# Side-chain changes in a minibinder against a Bacillota DNA ligase

The target was an ATP-dependent DNA ligase from Bacillota, possibly a single domain of it, and the starting design was an 88-residue minibinder.

Target sequence: MPGARSRDWLKVKRRSEMLAVVVGYTNPTGRPGGLLLGAYRDGRLRYIGRVGSGLSGADLAAIRHHLPSGPCPLAEIPRLRERFGGDPGPVVWVEPLLTVRVSFTEWTEEGRLRDPVVVGFSAEPPEAAVIP

Starting design: MRKEEVERFIELFQEMVGTFFSLDFMIYMLKALRELLNGDDFDKEEFRDNLEKARDSFEKGADDREYREYSREFDRFEELMEEYLEEQ

Backbone model:
Amino acid sequence: MPGARSRDWLKVKRRSEMLAVVVGYTNPTGRPGGLLLGAYRDGRLRYIGRVGSGLSGADLAAIRHHLPSGPCPLAEIPRLRERFGGDPGPVVWVEPLLTVRVSFTEWTEEGRLRDPVVVGFSAEPPEAAVIP
Amino acid sequence: MRKEEVERFIELFQEMVGTFFSLDFMIYMLKALRELLNGDDFDKEEFRDNLEKARDSFEKGADDREYREYSREFDRFEELMEEYLEEQ
């Protein structure tokens, strides 16, 4: 059995998958765009990260055009940070209506998805997106 | 509340997104479903408008095989919803 510290085994073998809610998007007029994701814990919608991989430009355009924007739906407004200390750009919060399936490698210590990729969109209601 | 109608809506919706992939369609269907679940605040005109837009998105986005496969089922669903709306 590989030791607990072998990351090569983990990289080859497993990605986790979960249902998440689209709670917003970044860079509404430019690139790169991305989705802000949430999921419920204890009935409260919590921020779980940003995803850009697995999305087409058409996907982002449809979201911008059709999802109603509004006040931030998250229980707490998250601190959004890019790796090099920059603002992620303008954020548009949306009604928590659309769900996506997202694959990822692990949860970070801060409760975010590491290396998230959109696998597909879902017809499940937002309440089905719960933090395991 | 019309639990049967909600279940039929979700069944059709989930079946179609298994093979027909259009975010426009999915979003309009979700907006319609939200109204259907809205209880005492149900807005018939909003529901009808979103369902009509979902139908338009399906017709514009579906290839010939998808249209043949789902068109009749969608027609039957729309008839069911109109009967429901007349009762509300």
């Amino acid at each position: 059995m590989p030791g607990a510290r072998s990351r090569d085994w983990l990289k080859v073998k497993r990605r986790s998958e979960m249902l998440a809610v689209v709670v917003g998007y970044t860079n509404p007029t430019g690139r790169p765009g991305g989705l802000l994701l949430g999921a419920y814990r204890d009935g409260r919608l919590r921020y779980i990260g940003r995803v850009g991989s697995g999305l087409s430009g058409a996907d982002l355009a449809a979201i911008r055009h059709h999802l109603p924007s509004g006040p931030c739906p998250l229980a707490e407004i998250p601190r959004l940070r890019e790796r090099f200390g920059g603002d992620p750009g303008p954020v548009v919060w949306v009604e928590p209506l659309l769900t996506v399936r997202v694959s990822f490698t692990e949860w970070t210590e801060e409760g975010r998805l590491r290396d998230p990729v959109v696998v597909g969109f879902s017809a499940e209601p937002p309440e089905a997106a719960v933090i395991p | 509340m019309r639990k049967e109608e909600v279940e039929r809506f979700i069944e059709l919706f989930q079946e179609m997104v298994g093979t027909f992939f259009s975010l426009d369609f999915m979003i309009y269907m979700l907006k319609a479903l939200r109204e259907l679940l809205n209880g005492d605040d149900f807005d018939k005109e909003e529901f009808r408008d979103n369902l009509e837009k979902a139908r338009d998105s399906f017709e514009k986005g579906a290839d010939d095989r998808e249209y043949r496969e789902y068109s009749r089922e969608f027609d039957r669903f729309e008839e069911l919803m109109e009967e429901y709306l007349e009762e509300q």

All structures and binding outcomes here were computed, not measured.

The binder's second helix supplied most of the interface. Its Leu23 lay among target Asp59, Ala62, Ile63, Leu98 and Phe121, while its Asp24, Ile27, Tyr28 and Lys31 gathered around target His66. Binder Met26 met target Phe121 and Ser122, binder Leu30 met target Leu97 and Leu98, and binder Arg34 formed a salt bridge with target Glu95. From the first helix, Phe13 and Val17 rested on target Ala123.

Each step changed binder residues in the incumbent, the best design so far, and was judged against it.

## Step 1: p.Ile27Tyr

Ile27 sat against target His66 and Leu67. Tyrosine in its place was predicted to diminish binding and was dropped. The variant could not be placed reliably; the ring may have been too bulky.

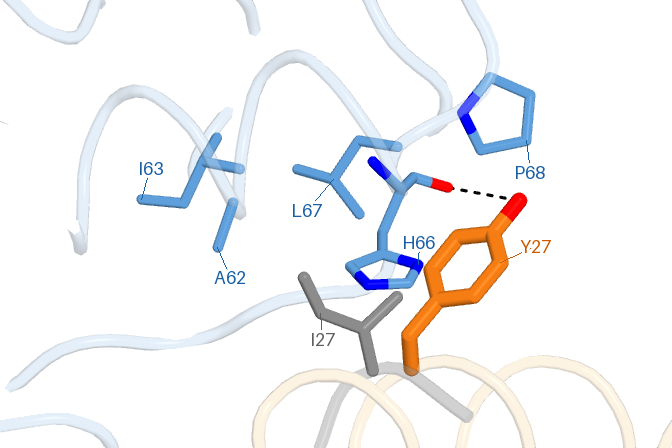
The p.Ile27Tyr change near target His66 and Leu67, with the old side chain gray, the new one orange and target residues blue. In every panel, a dashed line is a polar contact in that particular model; the text follows the consensus of the predictions, so the two can differ.

## Step 2: p.Leu30Ala

Leu30, which touched target Leu97 and Leu98, was shortened to alanine. This was predicted to be advantageous and gave a new incumbent. Ala30 still met target Leu97, now joined by binder Lys31, while binder Gln14 reached target Ala123 and hydrogen-bonded to target Glu124. A smaller side chain plausibly let both helices settle closer.

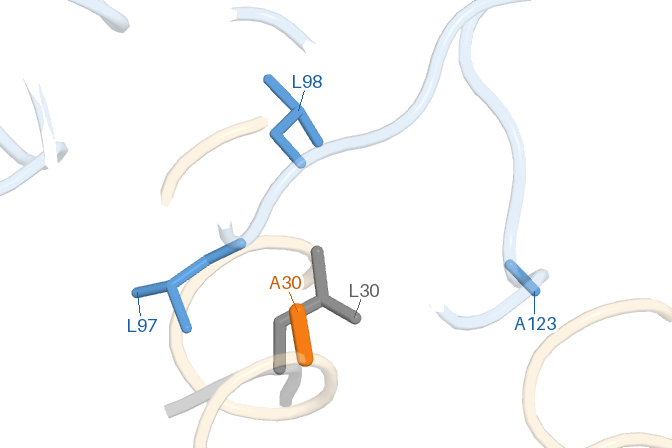
The p.Leu30Ala change beside target Leu97, Leu98 and Ala123.

## Step 3: p.Leu23His

Histidine replaced the leucine nestled among target Asp59, Ala62, Ile63, Leu98 and Phe121. It was predicted to be severely damaging, and leucine stayed. No dependable binding mode emerged, probably because a polar ring suited this largely hydrophobic pocket poorly.

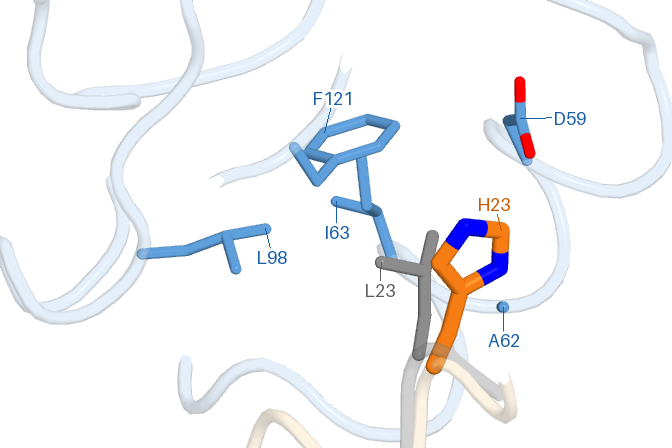
The p.Leu23His variant laid onto the earlier pose, with target Ile63, Leu98 and Phe121.

## Step 4: p.Phe13Val + p.Tyr28Phe

Phe13 leaned on target Ala123, and Tyr28 by now only grazed target His66. The pair was predicted to be tolerated, but offered no gain and was not kept. Val13 scarcely reached target Ala123, and binder Gln14 lost its hydrogen bond. Meanwhile, Phe28 lay against target His66 and binder Met26 gained target Ala123, so gains may have offset losses.

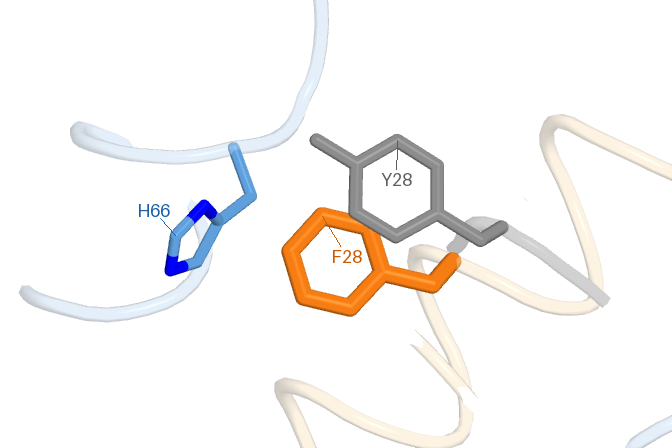
The p.Tyr28Phe change beside target His66.

## Step 5: p.Asp24Asn + p.Ile27Gln

Both original residues contacted target His66, and Ile27 also met target Leu67. Together the amides were predicted to diminish binding sharply, and both were discarded. The binder's placement became uncertain. Burying a polar group at position 27 was a plausible cost, though neither change was isolated.

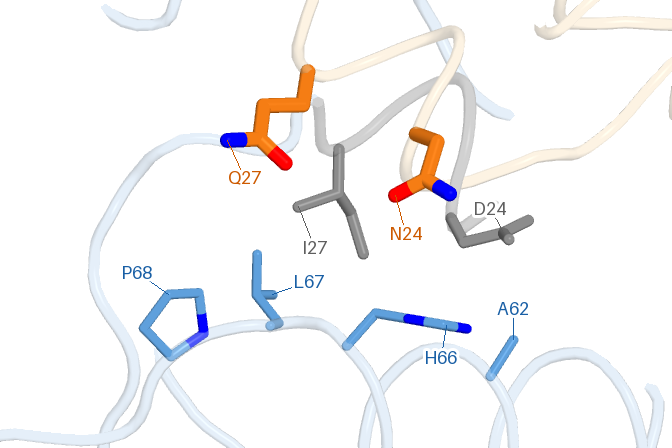
The p.Asp24Asn + p.Ile27Gln changes near target His66 and Leu67.

## Step 6: p.Phe13Gln + p.Arg34His

In the incumbent, Phe13 touched target Ala123 and Arg34 lay on target Leu97. The combination was predicted to be damaging and went no further. No trustworthy complex was obtained. Losing the phenyl ring may have hurt, but the two effects could not be separated.

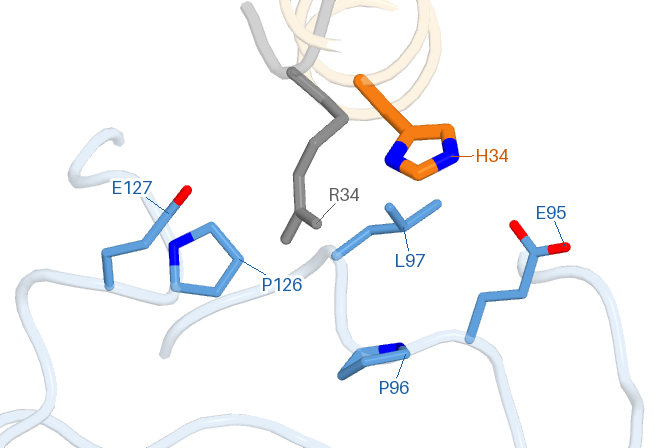
The p.Arg34His change near target Glu95, Leu97 and Glu127.

## Step 7: p.Ile27Ala + p.Ala30Arg

This step shrank Ile27, next to target His66 and Leu67, and enlarged Ala30, next to target Leu97. Predicted to be heavily damaging, it left the incumbent in place. The variant found no convincing fit, perhaps because of a cavity at position 27, crowding at position 30, or both.

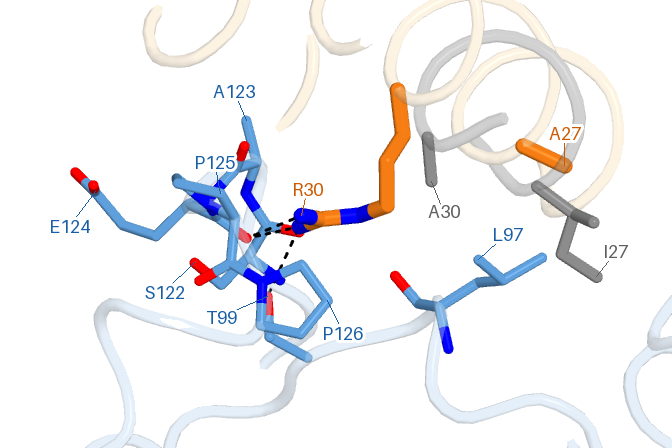
The p.Ile27Ala + p.Ala30Arg changes with target Leu97, Ala123 and Pro125.

## Step 8: p.Lys31Leu

Lys31 stretched across target Pro68 and Leu97. Leucine was predicted to be neutral and was not adopted. It kept both contacts, although binder Gln14 slipped off target Ala123. Lysine's hydrocarbon stem had probably provided packing that leucine could also supply.

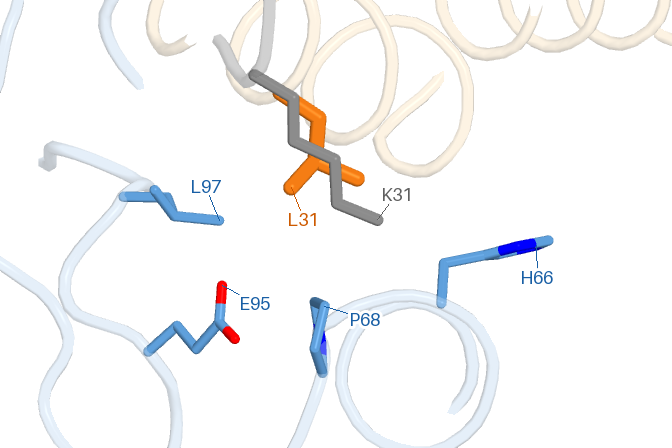
The p.Lys31Leu change beside target Pro68 and Leu97.

## Step 9: p.Ile10Leu

Ile10, in the first helix, just brushed target Pro125. Its isomer leucine was predicted to boost binding and was carried forward. Leu10 lightly touched target Ala123 as well as Pro125. Its shape may have fitted better, but such faint contacts explained little.

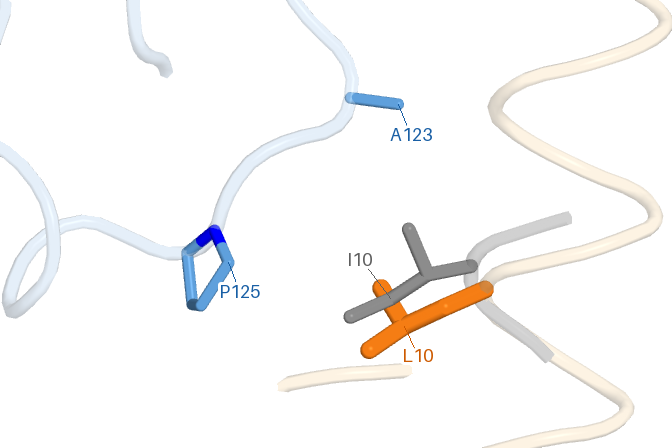
The p.Ile10Leu change near target Ala123 and Pro125.

## Step 10: p.Gln14Phe

Gln14 hydrogen-bonded to target Glu124. Phenylalanine was predicted to diminish binding greatly, so glutamine remained. The resulting arrangement was unreliable. A phenyl ring could not make that bond and was presumably a poor neighbour for a carboxylate.

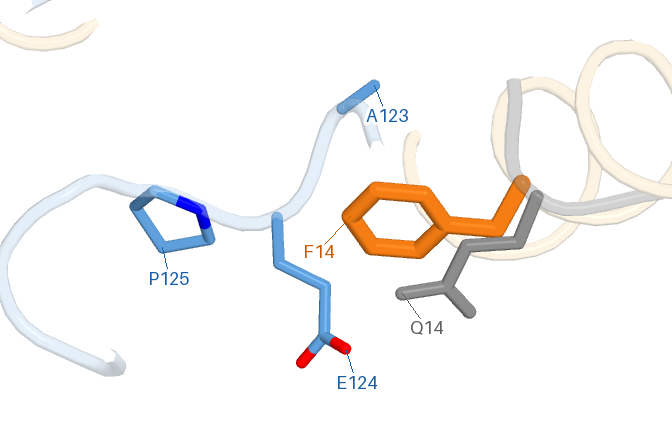
The p.Gln14Phe change beside target Ala123, Glu124 and Pro125.

## Step 11: p.Phe13Ala

Phe13, resting on target Ala123, was cut back to alanine. This was predicted to be very damaging and was rejected. The binder had no well-defined position, suggesting that a methyl group could not replace the ring's packing surface.

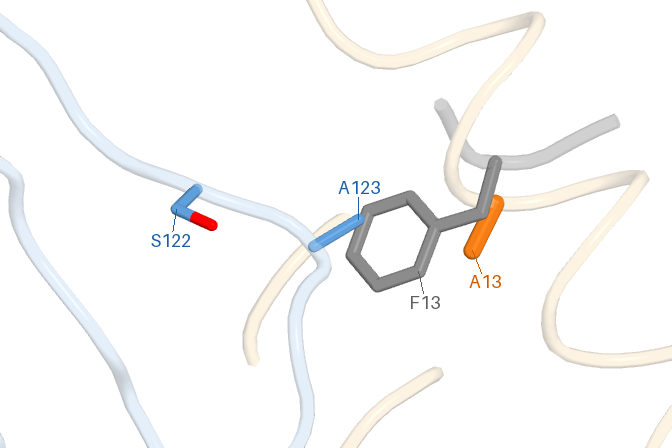
The p.Phe13Ala change near target Ser122 and Ala123.

## Step 12: p.Phe13Val

Valine again replaced the ring that met target Ala123, this time alone. It was predicted to diminish binding steeply and was not retained. Val13 still touched target Ala123 and binder Leu10 settled onto target Pro125, so contacts did not explain the loss. Valine had been tolerated alongside Phe28 and Ile10 in step 4, suggesting that its effect depended on the rest of the binder.

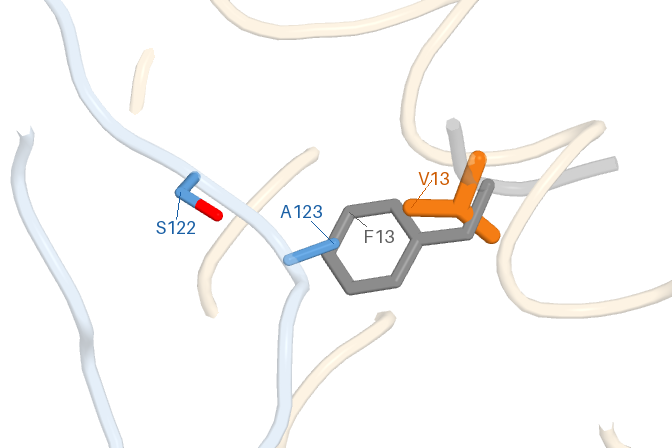
The p.Phe13Val change near target Ser122 and Ala123.

## Step 13: p.Phe13Arg

Arginine took over from Phe13 opposite target Ala123. It was predicted to be strongly damaging, and the incumbent stood. No credible placement resulted; a flexible, charged side chain was probably ill suited to this nonpolar contact.

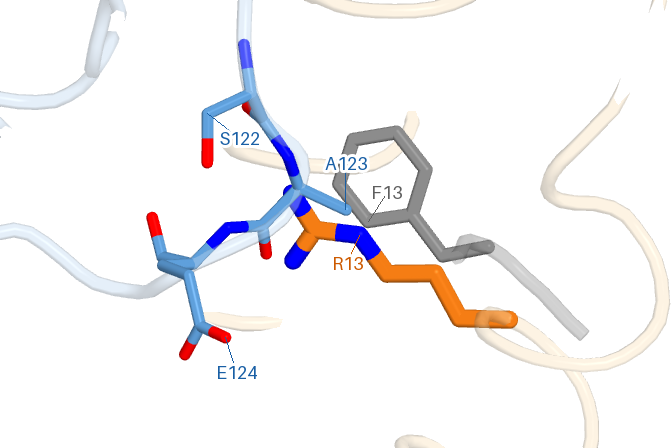
The p.Phe13Arg variant laid onto the earlier pose, with target Ser122, Ala123 and Glu124.

## Step 14: p.Lys31Arg + p.Ser57Ala

Lys31 hydrogen-bonded to the backbone of target His66 and touched target Pro68, whereas third-helix Ser57 had no lasting target contact. The changes were predicted to be tolerated without benefit and were left behind. Arg31 preserved both interactions and added target Leu97, binder Val17 regained target Ala123, and Ala57 stayed uninvolved. Either long, basic side chain apparently served.

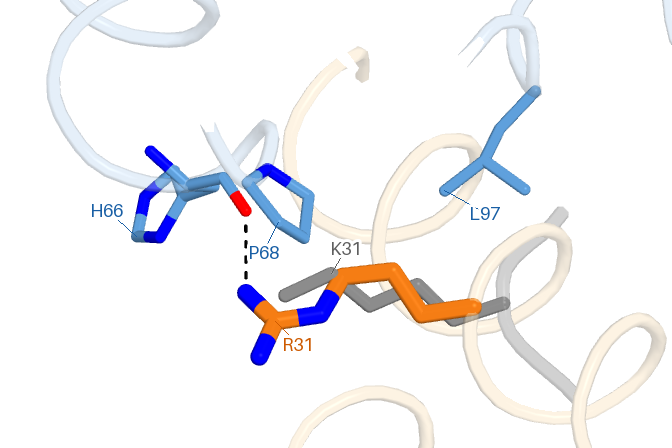
The p.Lys31Arg change beside target His66, Pro68 and Leu97.

## Step 15: p.Phe13Met

Phe13, against target Ala123, became methionine. This was predicted to diminish binding severely, and phenylalanine was kept. Met13 maintained the contact, which left the loss unexplained. The rigid ring may have braced the binder's helices in a way that hydrophobicity alone could not.

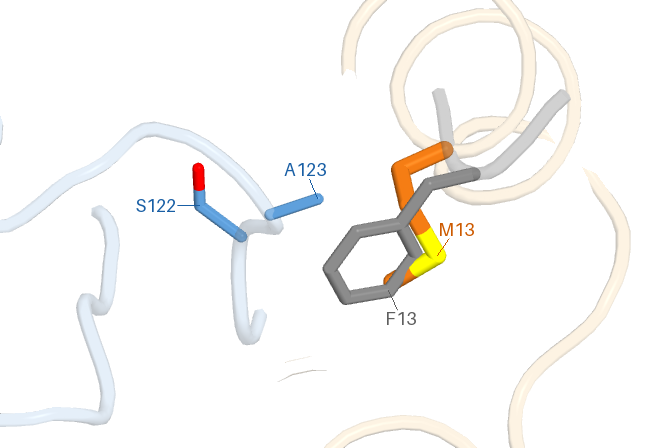
The p.Phe13Met change near target Ser122 and Ala123.

## Step 16: p.Phe21Asn

Phe21, in the loop before the second helix, made no persistent contact with the target. Asparagine was predicted to be advantageous and entered the incumbent. It made none either, so the benefit was presumably indirect, perhaps reflecting asparagine's ease in forming turns.

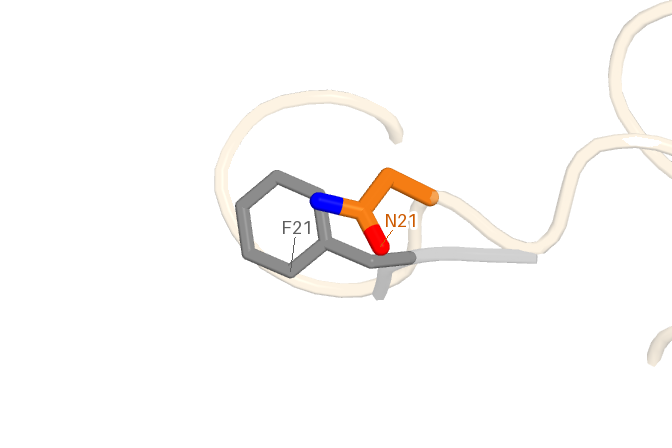
The p.Phe21Asn change, with no target residue close enough to draw.

## Step 17: p.Tyr28Leu + p.Arg34His

Tyr28 lay against target His66 and hydrogen-bonded to it, while Arg34 touched target Leu97. The pair was predicted to boost binding, and both changes were adopted. Leu28 and His34 kept those respective partners. Binder Asp24 now hydrogen-bonded to target His66, binder Ile27 reached target Ala62, and binder Lys31 regained target Leu97. The helix may have seated more snugly, though neither change could be credited alone.

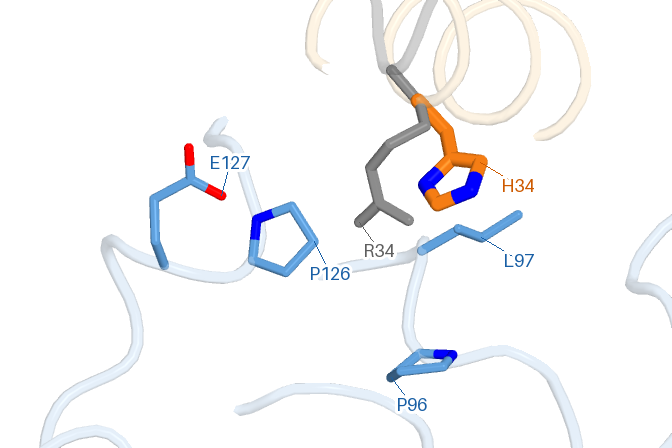
The p.Arg34His change near target Pro96, Leu97 and Pro126.

## Step 18: p.Gly61Ala

Gly61, in the third helix, had no stable partner on the target. Alanine was predicted to be neutral and was not taken up. It likewise stayed off the interface, and any helix stabilization it offered apparently mattered little.

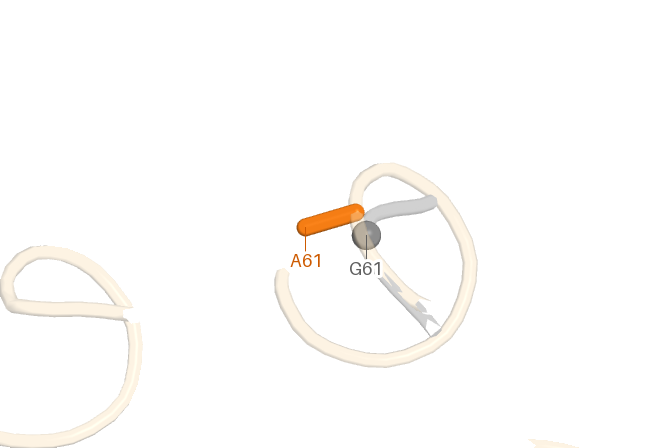
The p.Gly61Ala change, with no target residue near enough to show.

## The final design

The best design was the incumbent from step 17, carrying p.Ile10Leu + p.Phe21Asn + p.Tyr28Leu + p.Leu30Ala + p.Arg34His. Together these were predicted to boost binding greatly over the start, with a confidently modelled interface.

Final sequence: MRKEEVERFLELFQEMVGTFNSLDFMILMAKALHELLNGDDFDKEEFRDNLEKARDSFEKGADDREYREYSREFDRFEELMEEYLEEQ

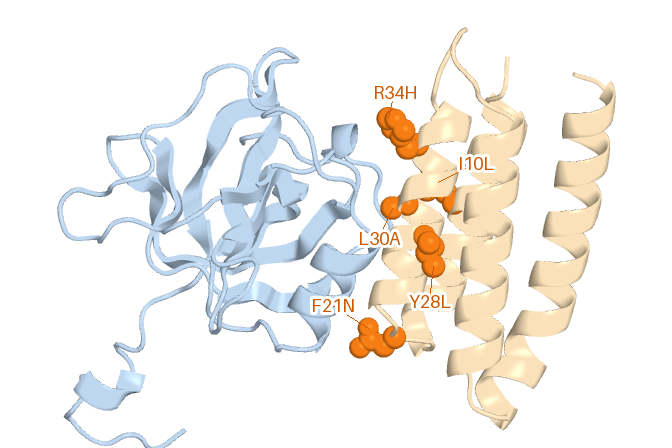
The whole final complex, with the target pale blue, the binder pale orange and side chains that differ from the start as orange spheres.

## What this target wants from a binder

The predictions favored an aliphatic centre on the binder's second helix: Leu23 in the pocket around target Ile63, Leu98 and Phe121, and Ile27 against target His66 and Leu67. Histidine at 23 and tyrosine at 27 were disfavored, as were pairs that made position 27 small or polar. At position 30, facing target Leu97, they preferred alanine to leucine, and a pair containing arginine there fared badly.

Around that centre, the favored design held target His66 with Asp24, Leu28 and Lys31, and met target Leu97 with His34, although Leu28 and His34 were shown to help only as a pair. Position 31 also accepted leucine or arginine.

On the first helix, the predictions favored Phe13 and Gln14 by target Ala123 and Glu124. Every lone replacement of Phe13, whether small, charged or hydrophobic, was predicted to be very damaging, as was phenylalanine at 14. Leu10 at the rim and Asn21 in the loop were also preferred, despite having little or no contact with the target.